# A minibinder against a Pseudonocardiaceae phospholipid N-methyltransferase

The starting design is a 93-residue minibinder that lays its third and fourth helices against a phospholipid N-methyltransferase from Pseudonocardiaceae.

Target sequence: MVELGPGTGATSAAIEQQLPAGGRHLGVECDPGLAAYLRRSQHRMEVVQGDAAELGQLLAEQGVDKVDVIISGLPWALFPLEQQNQILTQITEVLRPDGVFTSFAYLHALPTARAKQFRASLQARFEEVLITSPVWRNAPPALTYVCRRPITD

Starting binder: DNEIEKLMEKAEKLIEKGKFKEAIKVMMKIIDRLLKKASSGDIQALHSLFDFYRQLKMIKDYYEKGEMDDDEAKEELIATLKGLKIIYNALQN

A model of the two together, with the target as the first chain:
Amino acid sequence: MVELGPGTGATSAAIEQQLPAGGRHLGVECDPGLAAYLRRSQHRMEVVQGDAAELGQLLAEQGVDKVDVIISGLPWALFPLEQQNQILTQITEVLRPDGVFTSFAYLHALPTARAKQFRASLQARFEEVLITSPVWRNAPPALTYVCRRPITD
Amino acid sequence: DNEIEKLMEKAEKLIEKGKFKEAIKVMMKIIDRLLKKASSGDIQALHSLFDFYRQLKMIKDYYEKGEMDDDEAKEELIATLKGLKIIYNALQN
């Protein structure tokens, strides 16, 4: 399993609770300070400092060819479209055909033009894009995009 | 808290006037105050506040580099301010 942009790792513990024994949790983080912090604070995560736009190479360097689950906390709507497309191409190339890509989205930010563009990009890259029910507790409500069957043609 | 509400009103007016750098500075002060108001048990609120801090820095950088236009910056800042208001209301219990 790969986590893109774990940041401070606040949600990473919940992700690790779902891992089977012996399962790998790779965290890809580009910020060297956050990467160092994650290495000190997250015991089961294998921290890879790097750019998600180079995800295939980063995984190959860790002995990983294909991934069954990718979880993203990246701020997709803020990326320039070219960077967004570069990362999505990497995701679709490393994800197993039966794998799942997930991405968080705050409800309050969904109406922005850039958030709508990101949703459209997901729908162009995956045969199935589902939306989970929002989580309403203690933080701004967020939903998850659940994307399956990457389109490879 | 009356001070956080005044800062939110100030940020909203600055966004509407297109004074995005000033709005971002005010919104970072709002985040600082909300971090002090949140308890260690408010893990999701603390996570979102750090997310919003990072988002404000990215909006500023992209806007200054010309990678985000005025309409996009305004829209993203309005959205971030909505998120801060939601956290504030939740912390008021």

Residues belong to the binder unless labelled as the target's. On helix 3, Met58, Ile59 and Tyr62 gather around target Leu78, while Asp51 and Phe52 meet target Tyr106. Helix 4 runs from a salt bridge between Glu72 and target Arg114 to nonpolar contacts with target His108 and Pro140. Every structure and every effect on binding described here is computed rather than measured. Each trial mutates the parent sequence, the best design up to that point.

## Trial 1: I43V+Q55D

With I43V+Q55D, predicted affinity increases over the starting design. On helix 3, Val43 grazes target Ala10, whereas isoleucine had no stable partner, and Asp55 lies against target Leu78 as glutamine did. Asp51 gains packing with target Tyr106, and Arg54 with target Pro75. Shorter side chains may let the helix settle closer, though neither mutation is isolated. Both are carried forward.

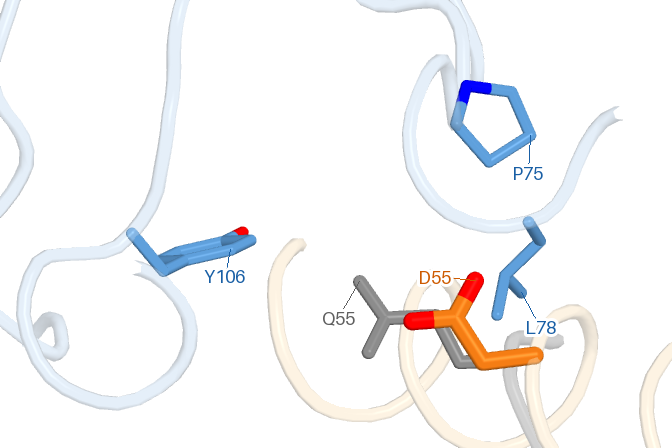
Q55D beside target Pro75, Leu78 and Tyr106, with the old side chain gray, the new one orange and target residues blue. In every panel, a dashed line is a polar contact in that particular model; some don't hold up in repeat predictions, and the text doesn't count them.

## Trial 2: A45K+E76Q+G83V

The likely effect of A45K+E76Q+G83V is that binding stays about the same. Lys45 rests against target Asn138, Gln76 adds a hydrogen bond to the backbone of target Ala77, and Val83 fills space beside target His108 and Pro140. Losses elsewhere, including Ser48's hydrogen bond to target Tyr106, may offset these gains. The parent sequence stands.

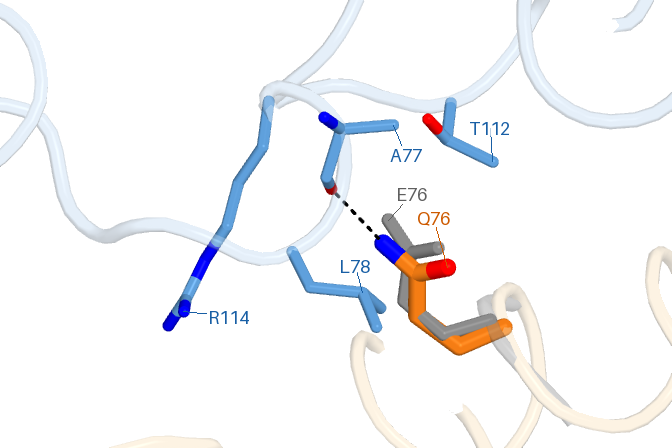
E76Q beside target Ala77, Leu78 and Thr112.

## Trial 3: D55A+Y62F+E75F

The D55A+Y62F+E75F variant is predicted to be a far weaker binder than the parent sequence. No reliable pose emerges, so only the old contacts offer clues. Asp55 and Tyr62 touched target Leu78, and Glu75 hydrogen-bonded to the backbone of target Ala113, which a phenylalanine side chain cannot do.

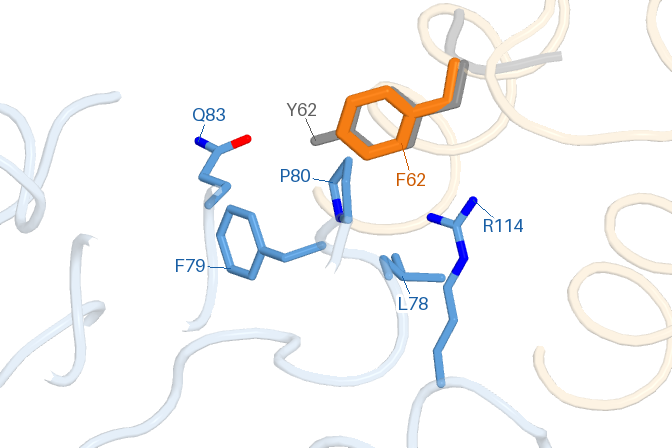
Y62F beside target Leu78, Phe79 and Pro80.

## Trial 4: M58F+E75N

One would expect M58F+E75N to bind more weakly than the parent sequence. Flexible Met58 spans target Pro75, Leu78 and Phe79, whereas the rigid ring misses the leucine. The shorter Asn75 loses the bond to target Ala113 and only brushes target Thr112. Either loss could be responsible.

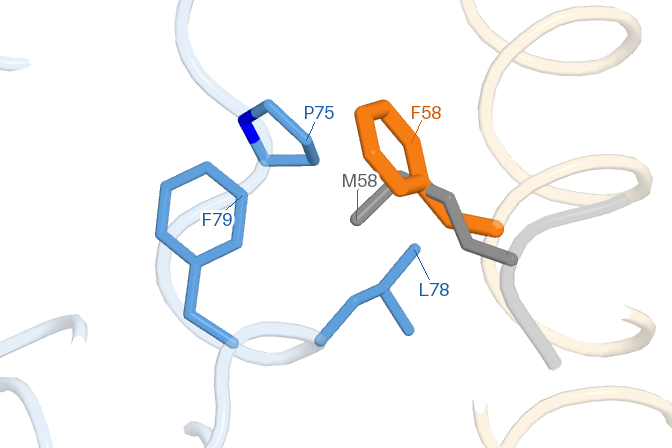
M58F beside target Pro75, Leu78 and Phe79.

## Trial 5: D42S+R54L+A79V

With D42S+R54L+A79V, computed affinity decreases. Val79 reaches target His108 and Thr112 as well as target Ala109, but Leu54 gives up target Pro75, and loop residue 42 loses its faint contact with target Asn138. The added packing on helix 4 apparently fails to compensate.

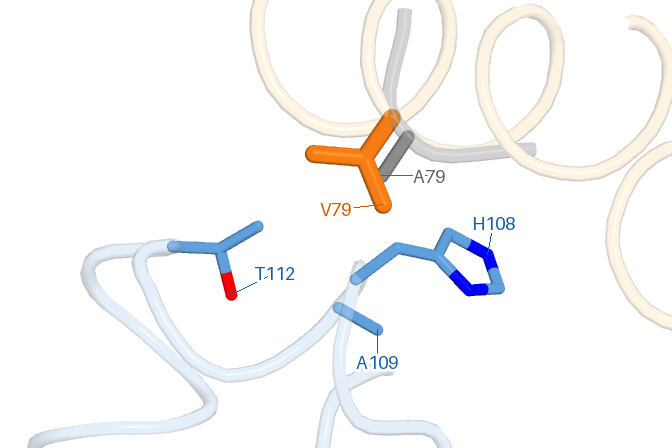
A79V beside target His108, Ala109 and Thr112.

## Trial 6: R33E+E76Q+I86S

The predicted effect of R33E+E76Q+I86S is stronger binding. Gln76 trades a hydrogen bond with target Thr112 for one with the backbone of target Ala77; unlike a carboxylate, its amide can donate to a carbonyl. Ser86 keeps target Pro140 but releases target His108, and position 33, on helix 2, stays off the interface. Since E76Q also appeared in the neutral trial 2, it cannot take sole credit. All three mutations enter the parent sequence.

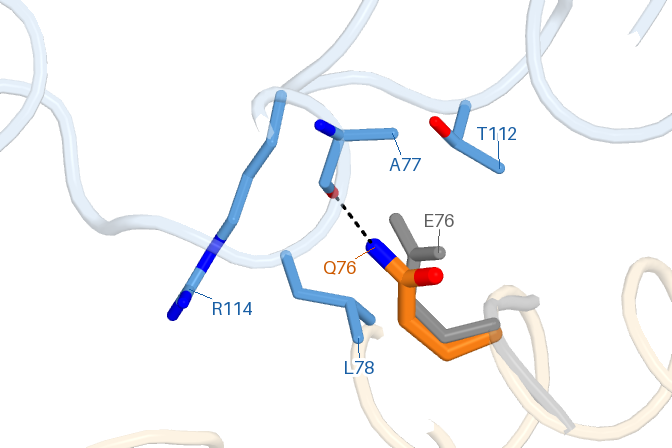
E76Q with target Ala77, Leu78, Thr112 and Arg114.

## Trial 7: D51N+E67L

The D51N+E67L variant is modelled as a weaker binder than the new parent sequence. Asn51 still hydrogen-bonds to target Tyr106 but no longer nestles against it. Loop residue 67 keeps its bond to target Arg114, which uses the binder's backbone. The contacts thus point tentatively to position 51.

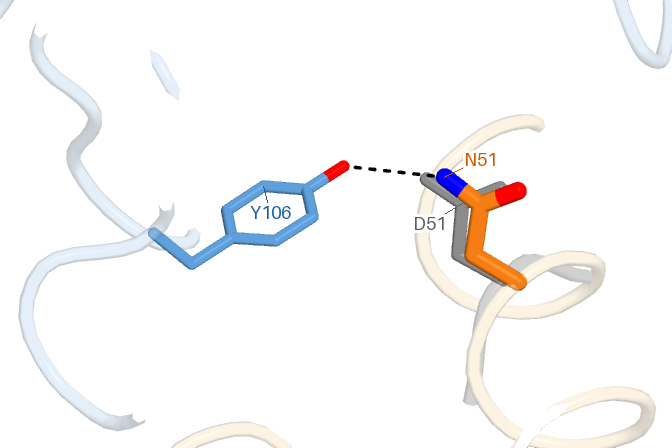
D51N beside target Tyr106.

## Trial 8: R54I+E75L+K82L

One would expect R54I+E75L+K82L to bind far more weakly. The variant cannot be placed with confidence. Hydrophobic residues replace Arg54, which lay along target Pro75, Glu75, which bonded to target Ala113, and Lys82, which skimmed target His108. Losing the glutamate's hydrogen bond is one plausible cause.

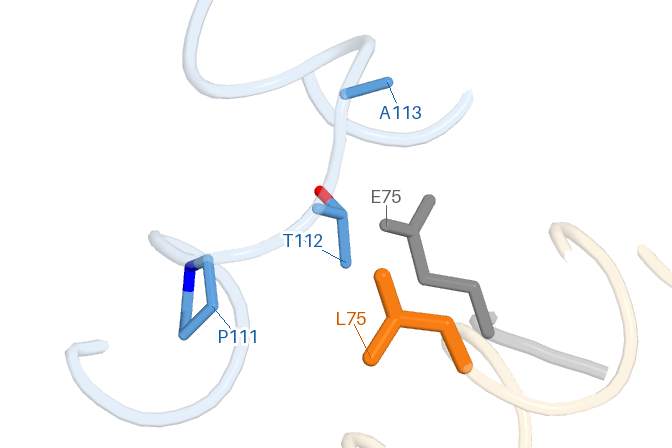
E75L beside target Pro111, Thr112 and Ala113.

## Trial 9: F52N+A79Q

With F52N+A79Q, predicted affinity falls. Phe52 covers target His108 and Pro140, rings that suit an aromatic partner, while the small, polar Asn52 makes no lasting contact. Gln79 adds contact with target Thr112, seemingly too little in exchange.

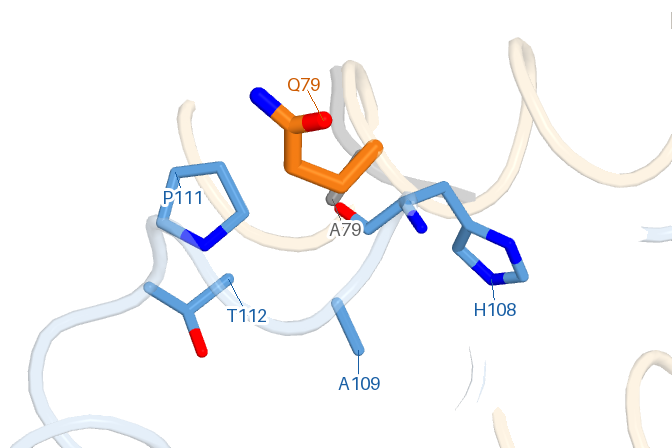
A79Q beside target His108 and Thr112.

## Trial 10: R54W+E72L+S86N

The expected effect of R54W+E72L+S86N is much weaker binding. No dependable pose shows whether positions 54 and 86 still meet target Pro75 and Pro140. Leu72, however, cannot form the salt bridge with target Arg114, which may explain part of the decline.

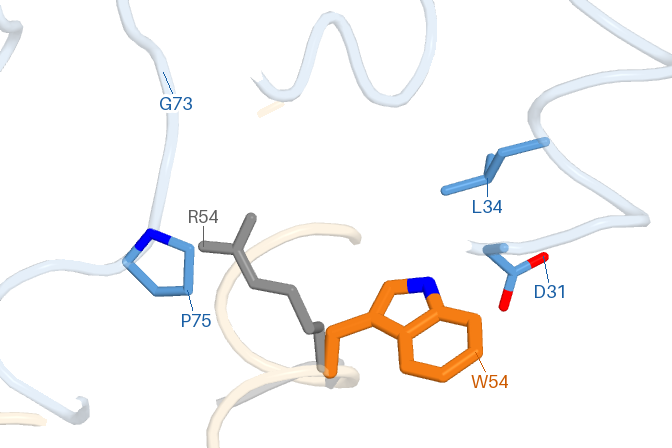
R54W, laid onto the parent's pose, near target Leu34, Gly73 and Pro75.

## Trial 11: Y62L+T80N

The Y62L+T80N variant is a weaker predicted binder than the parent sequence. Tyr62 lies across target Leu78 and Pro80, whereas Leu62 only grazes target Leu78 and Arg114. Position 80 remains marginal to target His108, so the missing ring is the likelier cause.

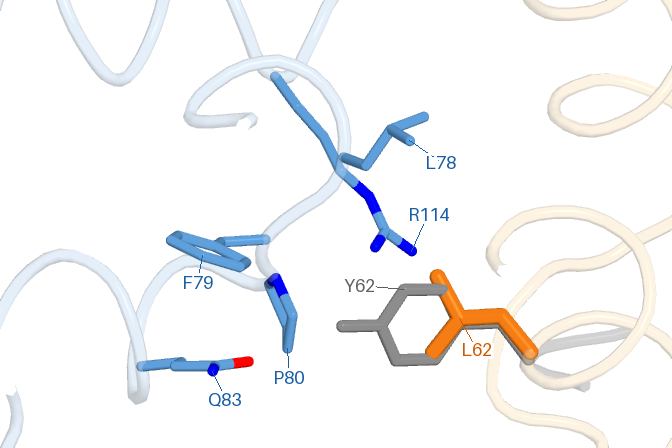
Y62L beside target Leu78, Pro80 and Arg114.

## Trial 12: E72Q+G83Y+S86V

One would expect E72Q+G83Y+S86V to bind much less tightly. Tyr83 makes extensive contacts, including hydrogen bonds to the target backbone from Tyr106 to His108, and Val86 retains target Pro140. Yet neutral Gln72 loses the salt bridge, and Phe52 leaves target His108, perhaps displaced by the tyrosine. New contacts need not repay the loss of established ones.

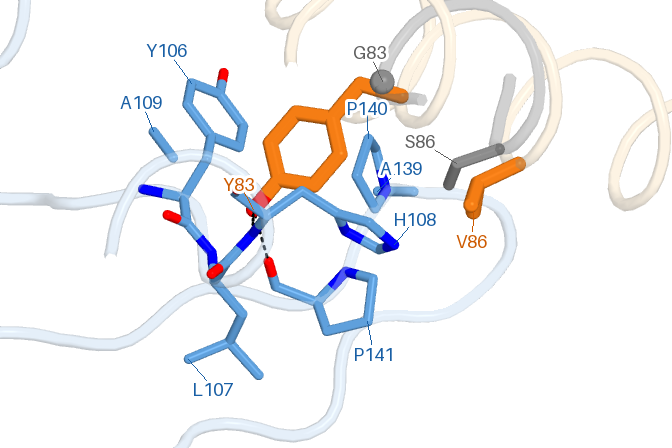
G83Y+S86V beside target Tyr106, His108 and Pro140.

## Trial 13: Q76W+K82M

With Q76W+K82M, computed affinity drops sharply. Trp76 covers more surface but forfeits the hydrogen bond to target Ala77, and neighbouring Glu75 loses its bond to target Ala113. Met82 loses lysine's light touch on target His108. The indole may be too bulky to preserve this polar arrangement.

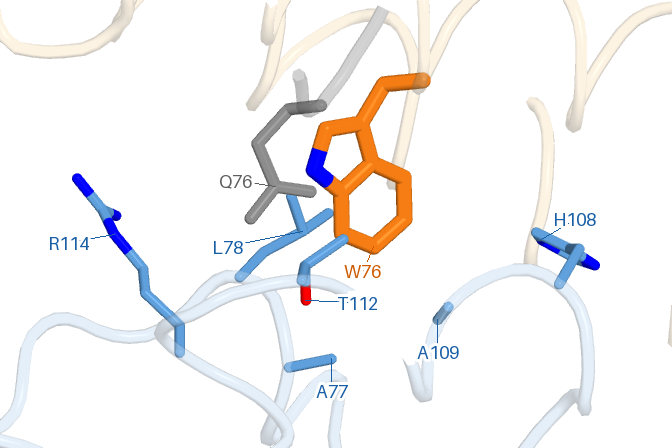
Q76W beside target Ala77, Leu78, Ala109 and Thr112.

## Trial 14: D32E+R54M+Q76N

The modelled effect of D32E+R54M+Q76N is far weaker binding. Asn76 keeps the amide but, being a methylene shorter, misses target Ala77 and Thr112. Met54 loses target Pro75, while position 32 stays outside the interface. Reach probably matters at 76, at 54 or at both.

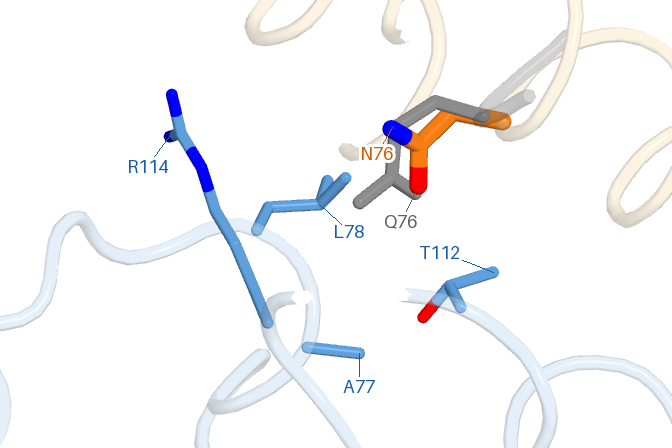
Q76N beside target Ala77, Leu78 and Thr112.

## Trial 15: D51L+R54Y

The D51L+R54Y variant is predicted to be a much weaker binder. Its placement is uncertain, but leucine cannot reproduce Asp51's hydrogen bond to target Tyr106, and tyrosine may fit against target Pro75 less readily than flexible arginine.

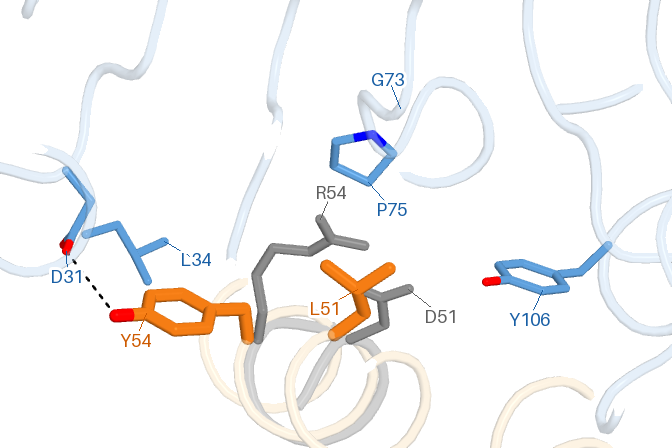
D51L+R54Y near target Leu34, Pro75 and Tyr106.

## Trial 16: D55Q+E72Q+S86L

One would expect D55Q+E72Q+S86L to bind more weakly than the parent sequence. The restored Gln55 still meets target Leu78, but Gln72 again loses the salt bridge to target Arg114, and Leu86 sits only loosely near target Pro140. The lost charge pair is a likely contributor.

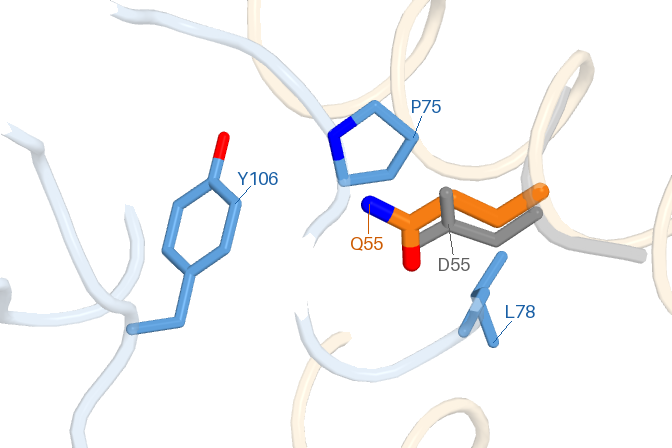
D55Q beside target Pro75, Leu78 and Tyr106.

## Trial 17: D55Q+E72K

With D55Q+E72K, predicted affinity decreases steeply, and no trustworthy pose remains. Lys72 puts a positive charge where glutamate paired with target Arg114. Repulsion would explain a larger loss than in trial 16, although the variants also differ at position 86.

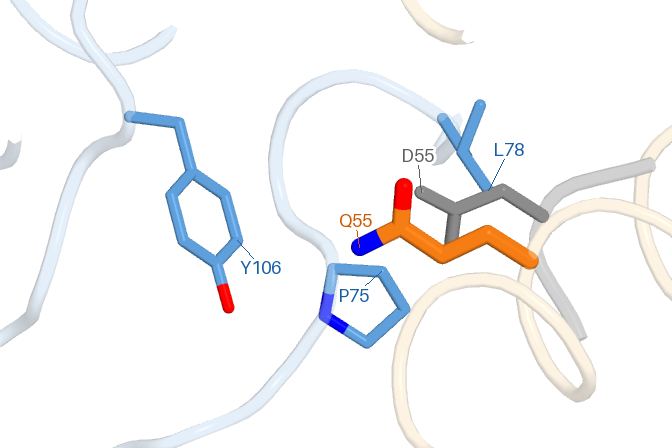
D55Q with target Pro75, Leu78 and Tyr106.

## Trial 18: H47G+K82V+I87V

The likely effect of H47G+K82V+I87V is that modelled binding gets stronger. Val82 sits against target His108, which lysine only skimmed, and Val87 retains target Pro140. Gly47 surrenders histidine's hydrogen bond to target Thr8, while Val43 closes on target Ala10. Better nonpolar fit may outweigh that loss and the loss of Ser48's bond to target Tyr106. All three mutations are kept.

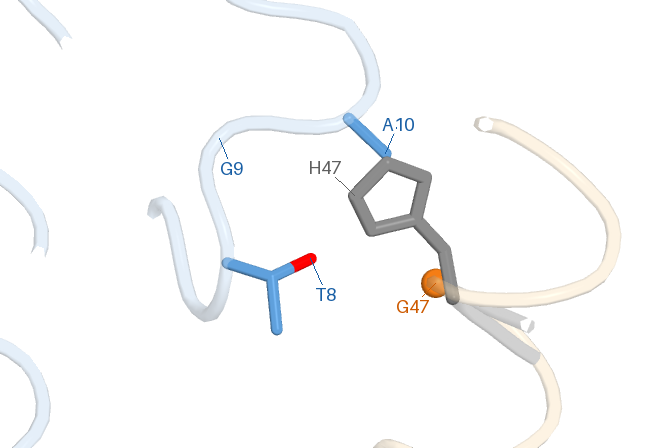
H47G beside target Thr8, Gly9 and Ala10.

## The final design: R33E+I43V+H47G+Q55D+E76Q+K82V+I86S+I87V

The best design combines trials 1, 6 and 18. It is predicted to bind far better than the start, with a confidently modelled interface.

Final binder: DNEIEKLMEKAEKLIEKGKFKEAIKVMMKIIDELLKKASSGDVQALGSLFDFYRDLKMIKDYYEKGEMDDDEAKEQLIATLVGLKSVYNALQN

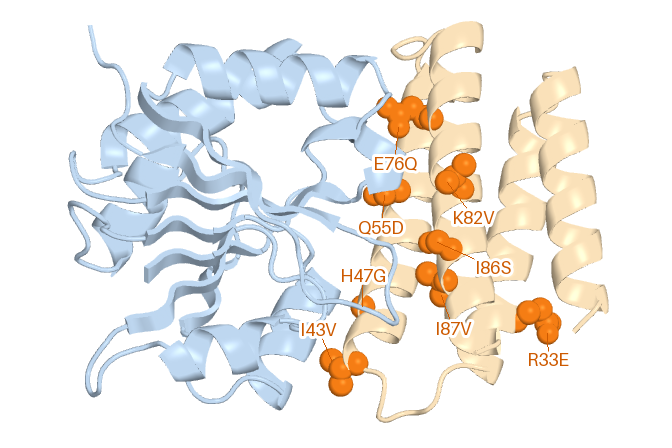
The final complex, with the target pale blue, the binder pale orange and mutated side chains as orange spheres.

## What the target asks of a binder

Because mutations came in groups, preferences at single positions are inferences. On helix 3, the predictions favor an aromatic Phe52 against target His108 and Pro140, and flexible Met58 with aromatic Tyr62 around target Leu78, supported by Asp55 and Ile59. They also favor Asp51 at target Tyr106 and Arg54 along target Pro75.

On helix 4, they favor specific polar partners: negatively charged Glu72 for target Arg114, Glu75 for the backbone of target Ala113, and an amide of glutamine's length at 76 for target Ala77. Compact valines at 82 and 87 suit target His108 and Pro140.

The predictions disfavor neutralizing or reversing the charge at 72, replacing Arg54 or Glu75, and removing the rings at 52 or 62. Large aromatics at 76 or 83 are also best avoided, since both accompany steep predicted losses despite touching more of the target.